# Side-chain swaps in a minibinder against a CYTH domain-containing protein

The starting design was a 63-residue minibinder that lay with two helices against a CYTH domain-containing protein from a Chloroflexota bacterium. All structures and binding outcomes described here were computed, and none was measured in an assay.

Target: MNRERELKYAAQSSEPPRLPRGWSLGPERSVAEIVDTYLDHAATLISRGWALRRRETVGAPTRYTLKRNAQQLGAFHQRDEIEREGDQIPAEIVHEIGAQLASELHEVVTMRQRRRSWPLQLNGSVVADVTTDEIQSGNAQWRELEVEFVPSVSDADATEMATDLQAFFAGDETLRPSHQSKLETAIAAL

Starting design: MTKEQLIKTVEIITENIEGNEKELIEIASRGDAKSPKSKQRMKQLASLISMAATLKAHTIKNF

Predicted complex (target, then binder):
Amino acid sequence: MNRERELKYAAQSSEPPRLPRGWSLGPERSVAEIVDTYLDHAATLISRGWALRRRETVGAPTRYTLKRNAQQLGAFHQRDEIEREGDQIPAEIVHEIGAQLASELHEVVTMRQRRRSWPLQLNGSVVADVTTDEIQSGNAQWRELEVEFVPSVSDADATEMATDLQAFFAGDETLRPSHQSKLETAIAAL
Amino acid sequence: MTKEQLIKTVEIITENIEGNEKELIEIASRGDAKSPKSKQRMKQLASLISMAATLKAHTIKNF
Repeated sequence: MNRERELKYAAQSSEPPRLPRGWSLGPERSVAEIVDTYLDHAATLISRGWALRRRETVGAPTRYTLKRNAQQLGAFHQRDEIEREGDQIPAEIVHEIGAQLASELHEVVTMRQRRRSWPLQLNGSVVADVTTDEIQSGNAQWRELEVEFVPSVSDADATEMATDLQAFFAGDETLRPSHQSKLETAIAAL
Repeated sequence: MTKEQLIKTVEIITENIEGNEKELIEIASRGDAKSPKSKQRMKQLASLISMAATLKAHTIKNF
């Protein structure tokens, strides 16, 4: 089980953000074309504050992600994740949600994304991934900026870095802290 | 989602809202509404209420 730790903003642009002194981006990675499908049965996972996502990325294996135990401070979000490749729901996720629920899953919402990404460096070391997502679900379209800290960064360091970046991004009028998951945003836009 | 899936989803969210409202009332009766745990519960409740409202409107509009 991994812990996702990220900053999340609604963005007006798919361009990478301006950064404070000492921070820099590495080379842009290949653009990803993603279809995310969220799965649930009768709002069971949603009511627990959980989310189960099937992610299909052009040129990559399908991945399933179960997100749990969300915590948030400002734009900084933390969640436990179980993420596995597979053409069907991985056994570890089935164990966590239960076989009955797993057998009754249906699609809740589907969204398409064009994701740009860069390694984020502090003093020459990669500490996070910066992503900008251009997202479409039904008739809704929006953009997000995410800064997700790499697993090798301690929780204390990630919290300190998140604080510094939030202070800097507060001066950027093109960014608004996001308090919603992609799933919540997609449902709100129905 | 199908009509049946939407209806069932709204039923379950509504049931969970009722449970969360009871917990919120208990937290308020203790004067503990500002704790981090209470704030997280209130955010979850607000999210569920908003989703229920949207799903109900979507059901009426499309079915």

The binder's first helix ran along target Ala42, Ala43 and Ser47, while its N-terminal end reached target His106 and Val108. Its second helix rested on target Ile46, Ile187 and Ala188 and hydrogen-bonded to target Ser47 and Glu184. Each trial tested one swap against the baseline, the best design up to that point.

## 1. Serine in place of Asn16

Predicted affinity increased with serine in place of Asn16, in the binder's first helix. The asparagine had hydrogen-bonded to target Ser47 and packed against it, whereas serine only grazed it. Losing these contacts did not explain the gain. The variant became the baseline.

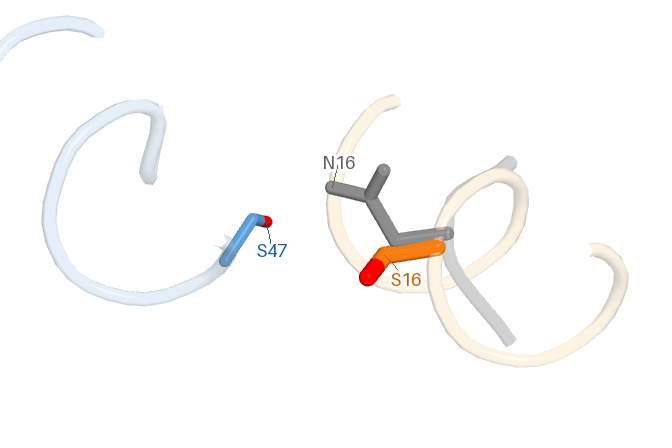
Serine in place of binder Asn16 near target Ser47, with the old side chain gray, the new one orange and target residues blue. In every panel, a dashed line is a polar contact in that particular model; the text follows the consensus of the predictions, so the two can differ.

## 2. Glutamate in place of Gln40

The variant with glutamate in place of Gln40 was predicted to bind more weakly than the baseline. From the second helix, glutamine had hydrogen-bonded to the backbone of target Ala70; the variant could not be placed reliably. Glutamate adds negative charge and lacks the amide's hydrogen-bond donor, either of which may have mattered.

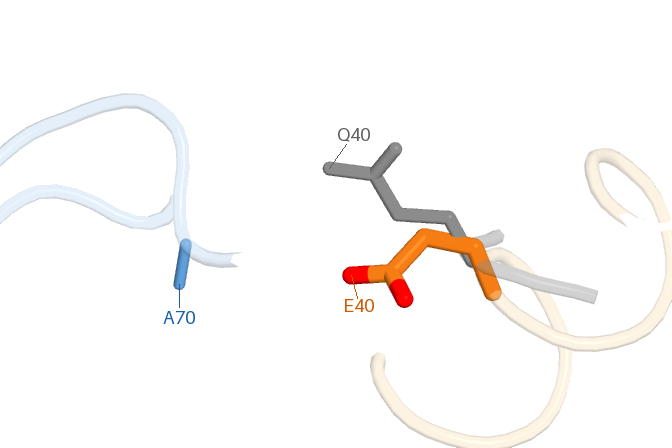
Glutamate in place of binder Gln40, with target Ala70.

## 3. Isoleucine in place of Thr54

With isoleucine in place of Thr54, the modelled interaction was greatly weakened. Threonine, in the second helix, had rested against target Ala188, but no dependable binding arrangement emerged for the variant. Lost polarity, perhaps compounded by added bulk, was a possible cause.

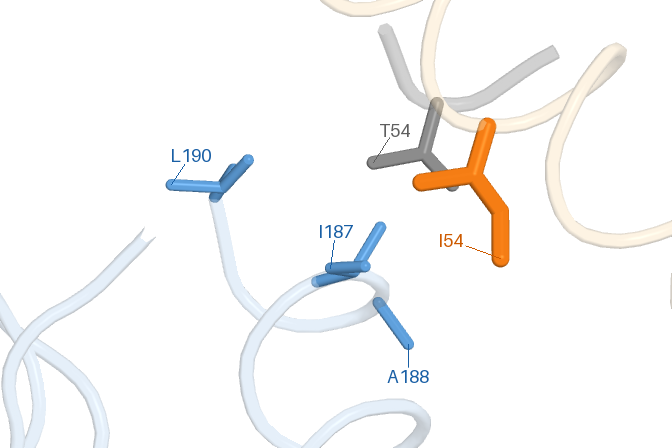
Isoleucine in place of binder Thr54, with target Ile187, Ala188 and Leu190.

## 4. Glycine in place of Ser47

Computed affinity fell sharply with glycine in place of the binder's Ser47. This second-helix serine had hydrogen-bonded to target Glu184, and the variant's position on the target was uncertain. Glycine offers the carboxylate no side-chain donor and tends to destabilize helices, so both effects could have contributed.

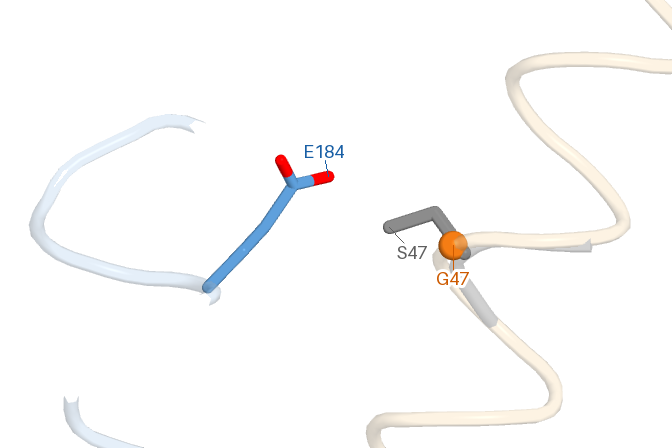
Glycine in place of binder Ser47, laid onto the earlier design's pose, with target Glu184.

## 5. Methionine in place of Ile12

Against the baseline, the variant with methionine in place of Ile12 was predicted to bind more tightly. Isoleucine, in the first helix, had touched target Ala42 and Ala43, while methionine touched only Ala42. Elsewhere, binder Leu48 met target Ile46 and binder Thr9 left target Ala42. The flexible, unbranched side chain may have let the helices settle more favorably. This swap was carried forward.

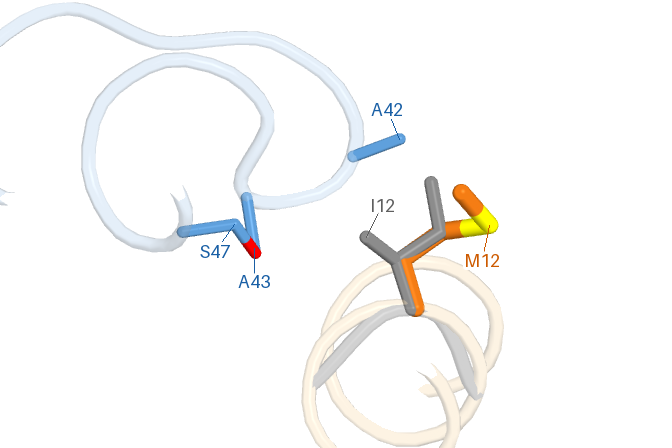
Methionine in place of binder Ile12, with target Ala42, Ala43 and Ser47.

## 6. Tyrosine in place of Lys8

The predicted interaction was weakened by tyrosine in place of Lys8. Both side chains packed against target Ala42 from the first helix, so the aromatic ring found no new partner, and the contacts left the decline unexplained.

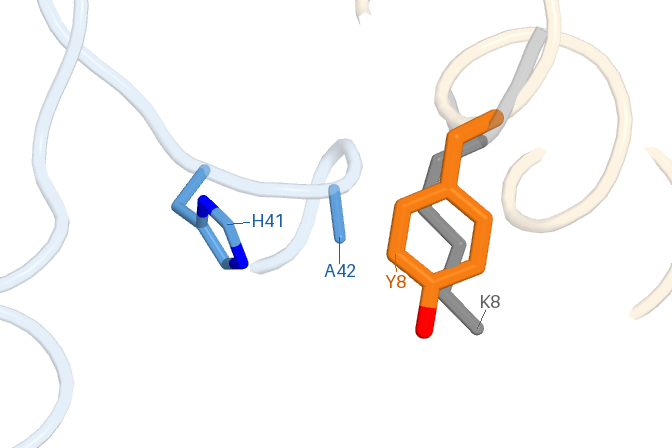
Tyrosine in place of binder Lys8, with target His41 and Ala42.

## 7. Arginine in place of Met1

Expected affinity was roughly maintained with arginine in place of Met1. The N-terminal methionine had leaned on target His106 and Val108, whereas arginine made no persistent contact and the binder sat differently. The terminal packing therefore appeared dispensable. The baseline was retained.

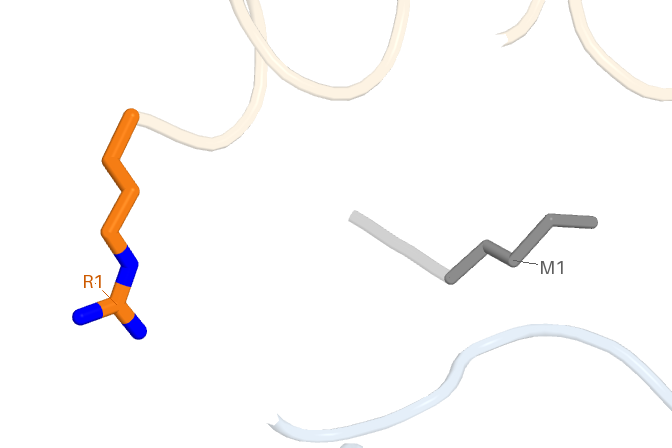
Arginine in place of binder Met1, with the old binder laid onto the new pose and no target residue near enough to draw.

## 8. Valine in place of Thr54

The variant with valine in place of Thr54 bound more weakly than the baseline in the prediction. Both residues packed against target Ile187 and Ala188. Valine closely matches threonine in shape but has a methyl group where the hydroxyl was. Taken with the isoleucine result, this suggested a preference for some polarity, although no hydrogen bond from threonine to the target was seen.

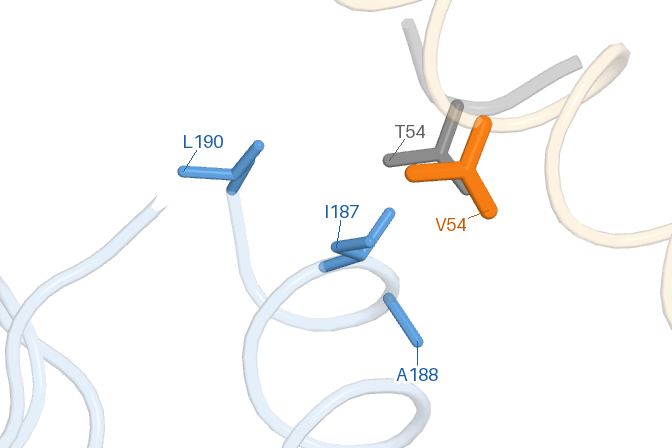
Valine in place of binder Thr54, with target Ile187, Ala188 and Leu190.

## 9. Glutamine in place of Leu48

With glutamine in place of Leu48, the modelled interaction was greatly strengthened. Leucine, in the second helix, had packed on target Ile46. Glutamine instead lay against target Ser47 and Gly49 and hydrogen-bonded to the backbone of both. Its amide probably satisfied exposed main-chain groups near the end of a target helix, which leucine could not do.

The binder also shifted. Its Thr9 and Ile13 gained contact with target Ala42, and its Asn20 bonded to the backbone of target Ser47. Binder Met1 and Gln5 left target His106, and Met1 also left Val108. This variant became the baseline.

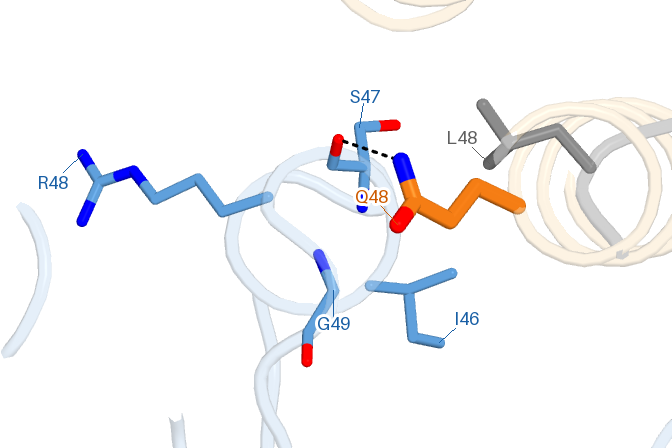
Glutamine in place of binder Leu48, with target Ile46, Ser47, Arg48 and Gly49.

## 10. Isoleucine in place of Leu55

Predicted affinity held about level with isoleucine in place of Leu55. Leucine, in the second helix, had occupied a hydrophobic patch of target Ala43, Val108 and Ile187. Its isomer lost Ala43 but kept Val108 and Ile187, which apparently sufficed. Leucine stayed in the baseline.

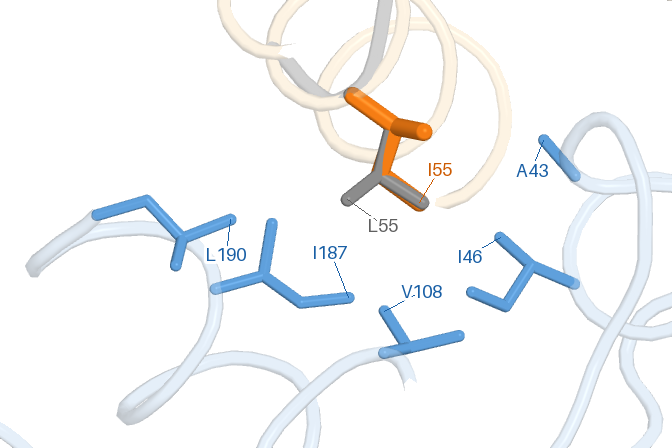
Isoleucine in place of binder Leu55, with target Ala43, Ile46, Val108, Ile187 and Leu190.

## 11. Phenylalanine in place of Leu55

The variant with phenylalanine in place of Leu55 was computed to bind less tightly than the baseline. The ring kept target Val108 but lost both Ala43 and Ile187. Hydrophobicity alone seemed insufficient, with the flat ring fitting the patch less well than a branched aliphatic chain.

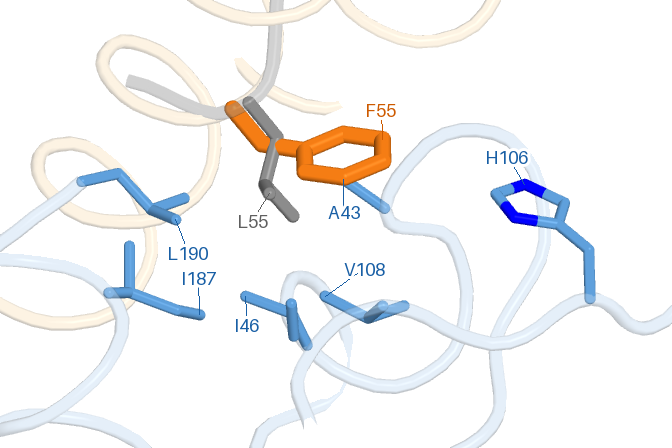
Phenylalanine in place of binder Leu55, with target Ala43, Ile46, His106, Val108, Ile187 and Leu190.

## 12. Arginine in place of Gln40

The predicted interaction was essentially preserved with arginine in place of Gln40. Glutamine by now packed on target Gln72, which arginine merely brushed, and the swap was not adopted. The position seemed to tolerate positive charge better than negative, though glutamate had been tested on an earlier baseline.

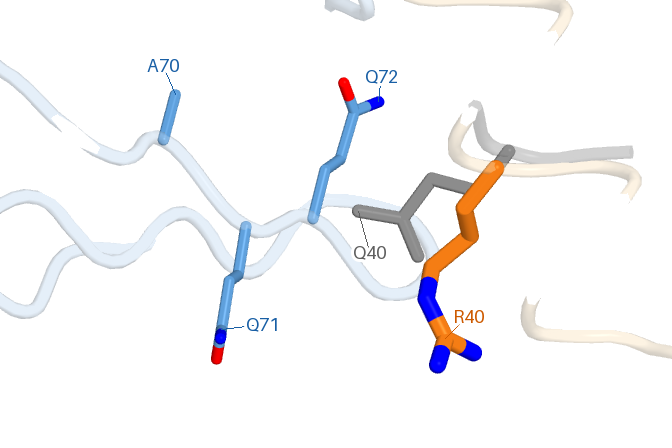
Arginine in place of binder Gln40, with target Ala70, Gln71 and Gln72.

## 13. Tyrosine in place of Asn20

Modelled affinity decreased markedly with tyrosine in place of Asn20, in the first helix. Tyrosine kept asparagine's bond to the backbone of target Ser47 and added packing and hydrogen bonding to that serine. Binder Ser16 also bonded to target Ser47, and binder Gln48 to the backbone of target Ile46.

However, binder Ile13 left target Ala43, binder Gln44 lost its bond to the backbone of target Ala70, and binder Gln48 stopped packing on target Ser47. The bulky ring may have gained local contacts at the expense of the wider fit.

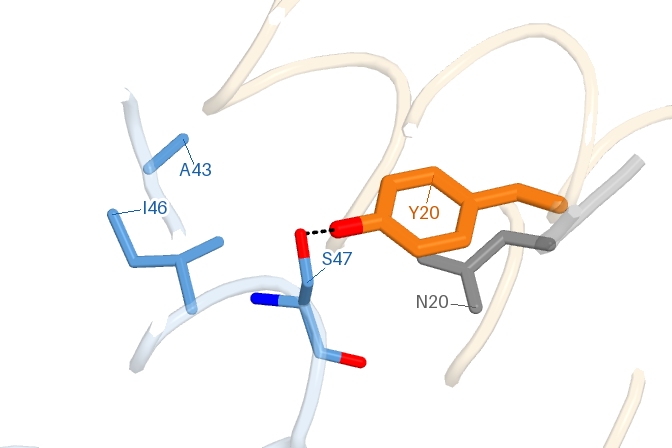
Tyrosine in place of binder Asn20, with target Ala43, Ile46 and Ser47.

## 14. Glutamine in place of Leu55

Relative to the baseline, the variant with glutamine in place of Leu55 was expected to bind more weakly. Glutamine touched only target Val108, and a polar amide presumably suited this nonpolar patch poorly. Both unfavorable swaps here had lost target Ile187, whereas the tolerated isoleucine had kept it.

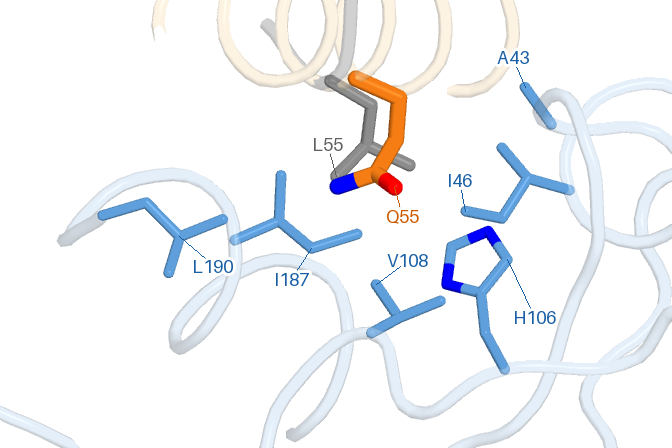
Glutamine in place of binder Leu55, with target Ala43, Ile46, His106, Val108, Ile187 and Leu190.

## 15. Arginine in place of Ser47

With arginine in place of the binder's Ser47, the computed interaction was about as strong as before. The hydrogen bond to target Glu184 gave way to a salt bridge, and arginine also bonded to the backbone of target His179. Binder Gln44 lost its bond to target Ala70, possibly offsetting these gains. Serine was retained.

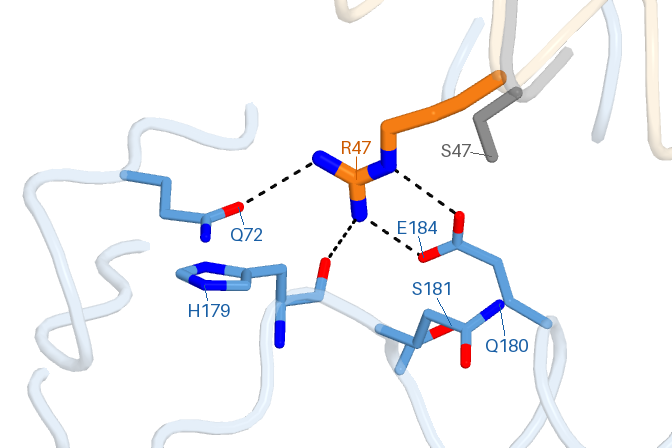
Arginine in place of binder Ser47, with target Gln72, His179, Gln180, Ser181 and Glu184.

## 16. Methionine in place of Gln44

Predicted affinity changed little with methionine in place of Gln44, in the second helix. Glutamine's hydrogen bond to the backbone of target Ala70 was exchanged for packing against the same residue, suggesting that either kind of contact would serve. The baseline stood.

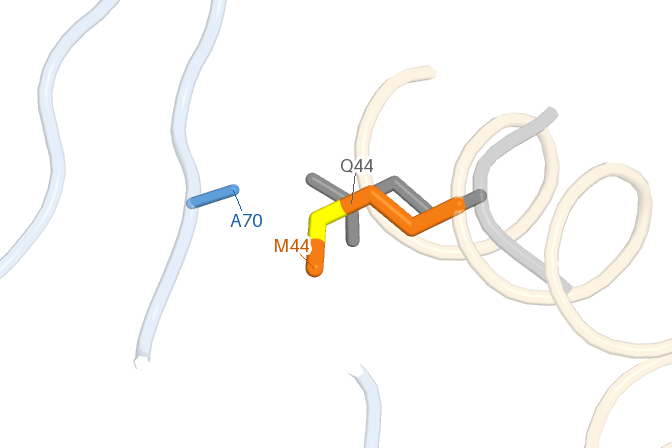
Methionine in place of binder Gln44, with target Ala70.

## The final design and the target's preferences

The best design came from trial 9 and carried serine in place of Asn16, methionine in place of Ile12 and glutamine in place of Leu48. It was predicted to bind far more tightly than the starting design, with a confidently modelled interface.

Final design: MTKEQLIKTVEMITESIEGNEKELIEIASRGDAKSPKSKQRMKQLASQISMAATLKAHTIKNF

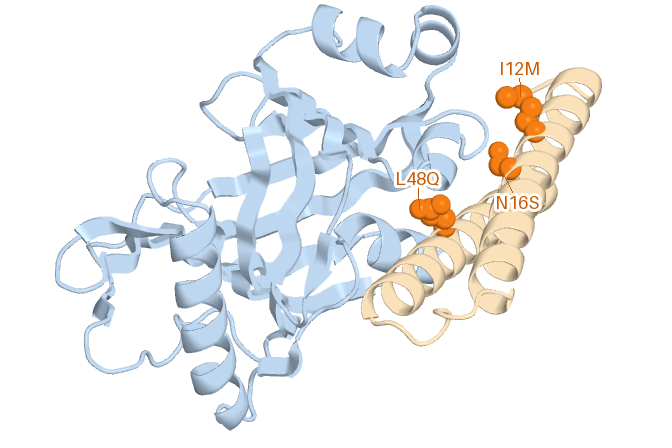
The final complex, with the target pale blue, the binder pale orange and side chains differing from the start as orange spheres.

The predictions favored polar side chains facing the target's exposed backbone, above all binder Gln48 against target Ser47 and Gly49, with the compact binder Asn20 and Ser16 nearby. They also favored a hydrogen-bond donor, serine or arginine, at binder position 47 opposite target Glu184. Nonpolar packing was best supplied by binder Met12 against target His41 and Ala42, and by leucine or isoleucine at binder position 55 against target Val108 and Ile187. Binder Thr9, Ile13, Met51 and His58 added packing but were never varied.

Binder positions 1 and 44 tolerated the swaps tried, and position 40 accepted arginine. The predictions disfavored tyrosine at binder positions 8 and 20, glutamate at 40, glycine at 47, valine or isoleucine in place of Thr54, and phenylalanine or glutamine at 55.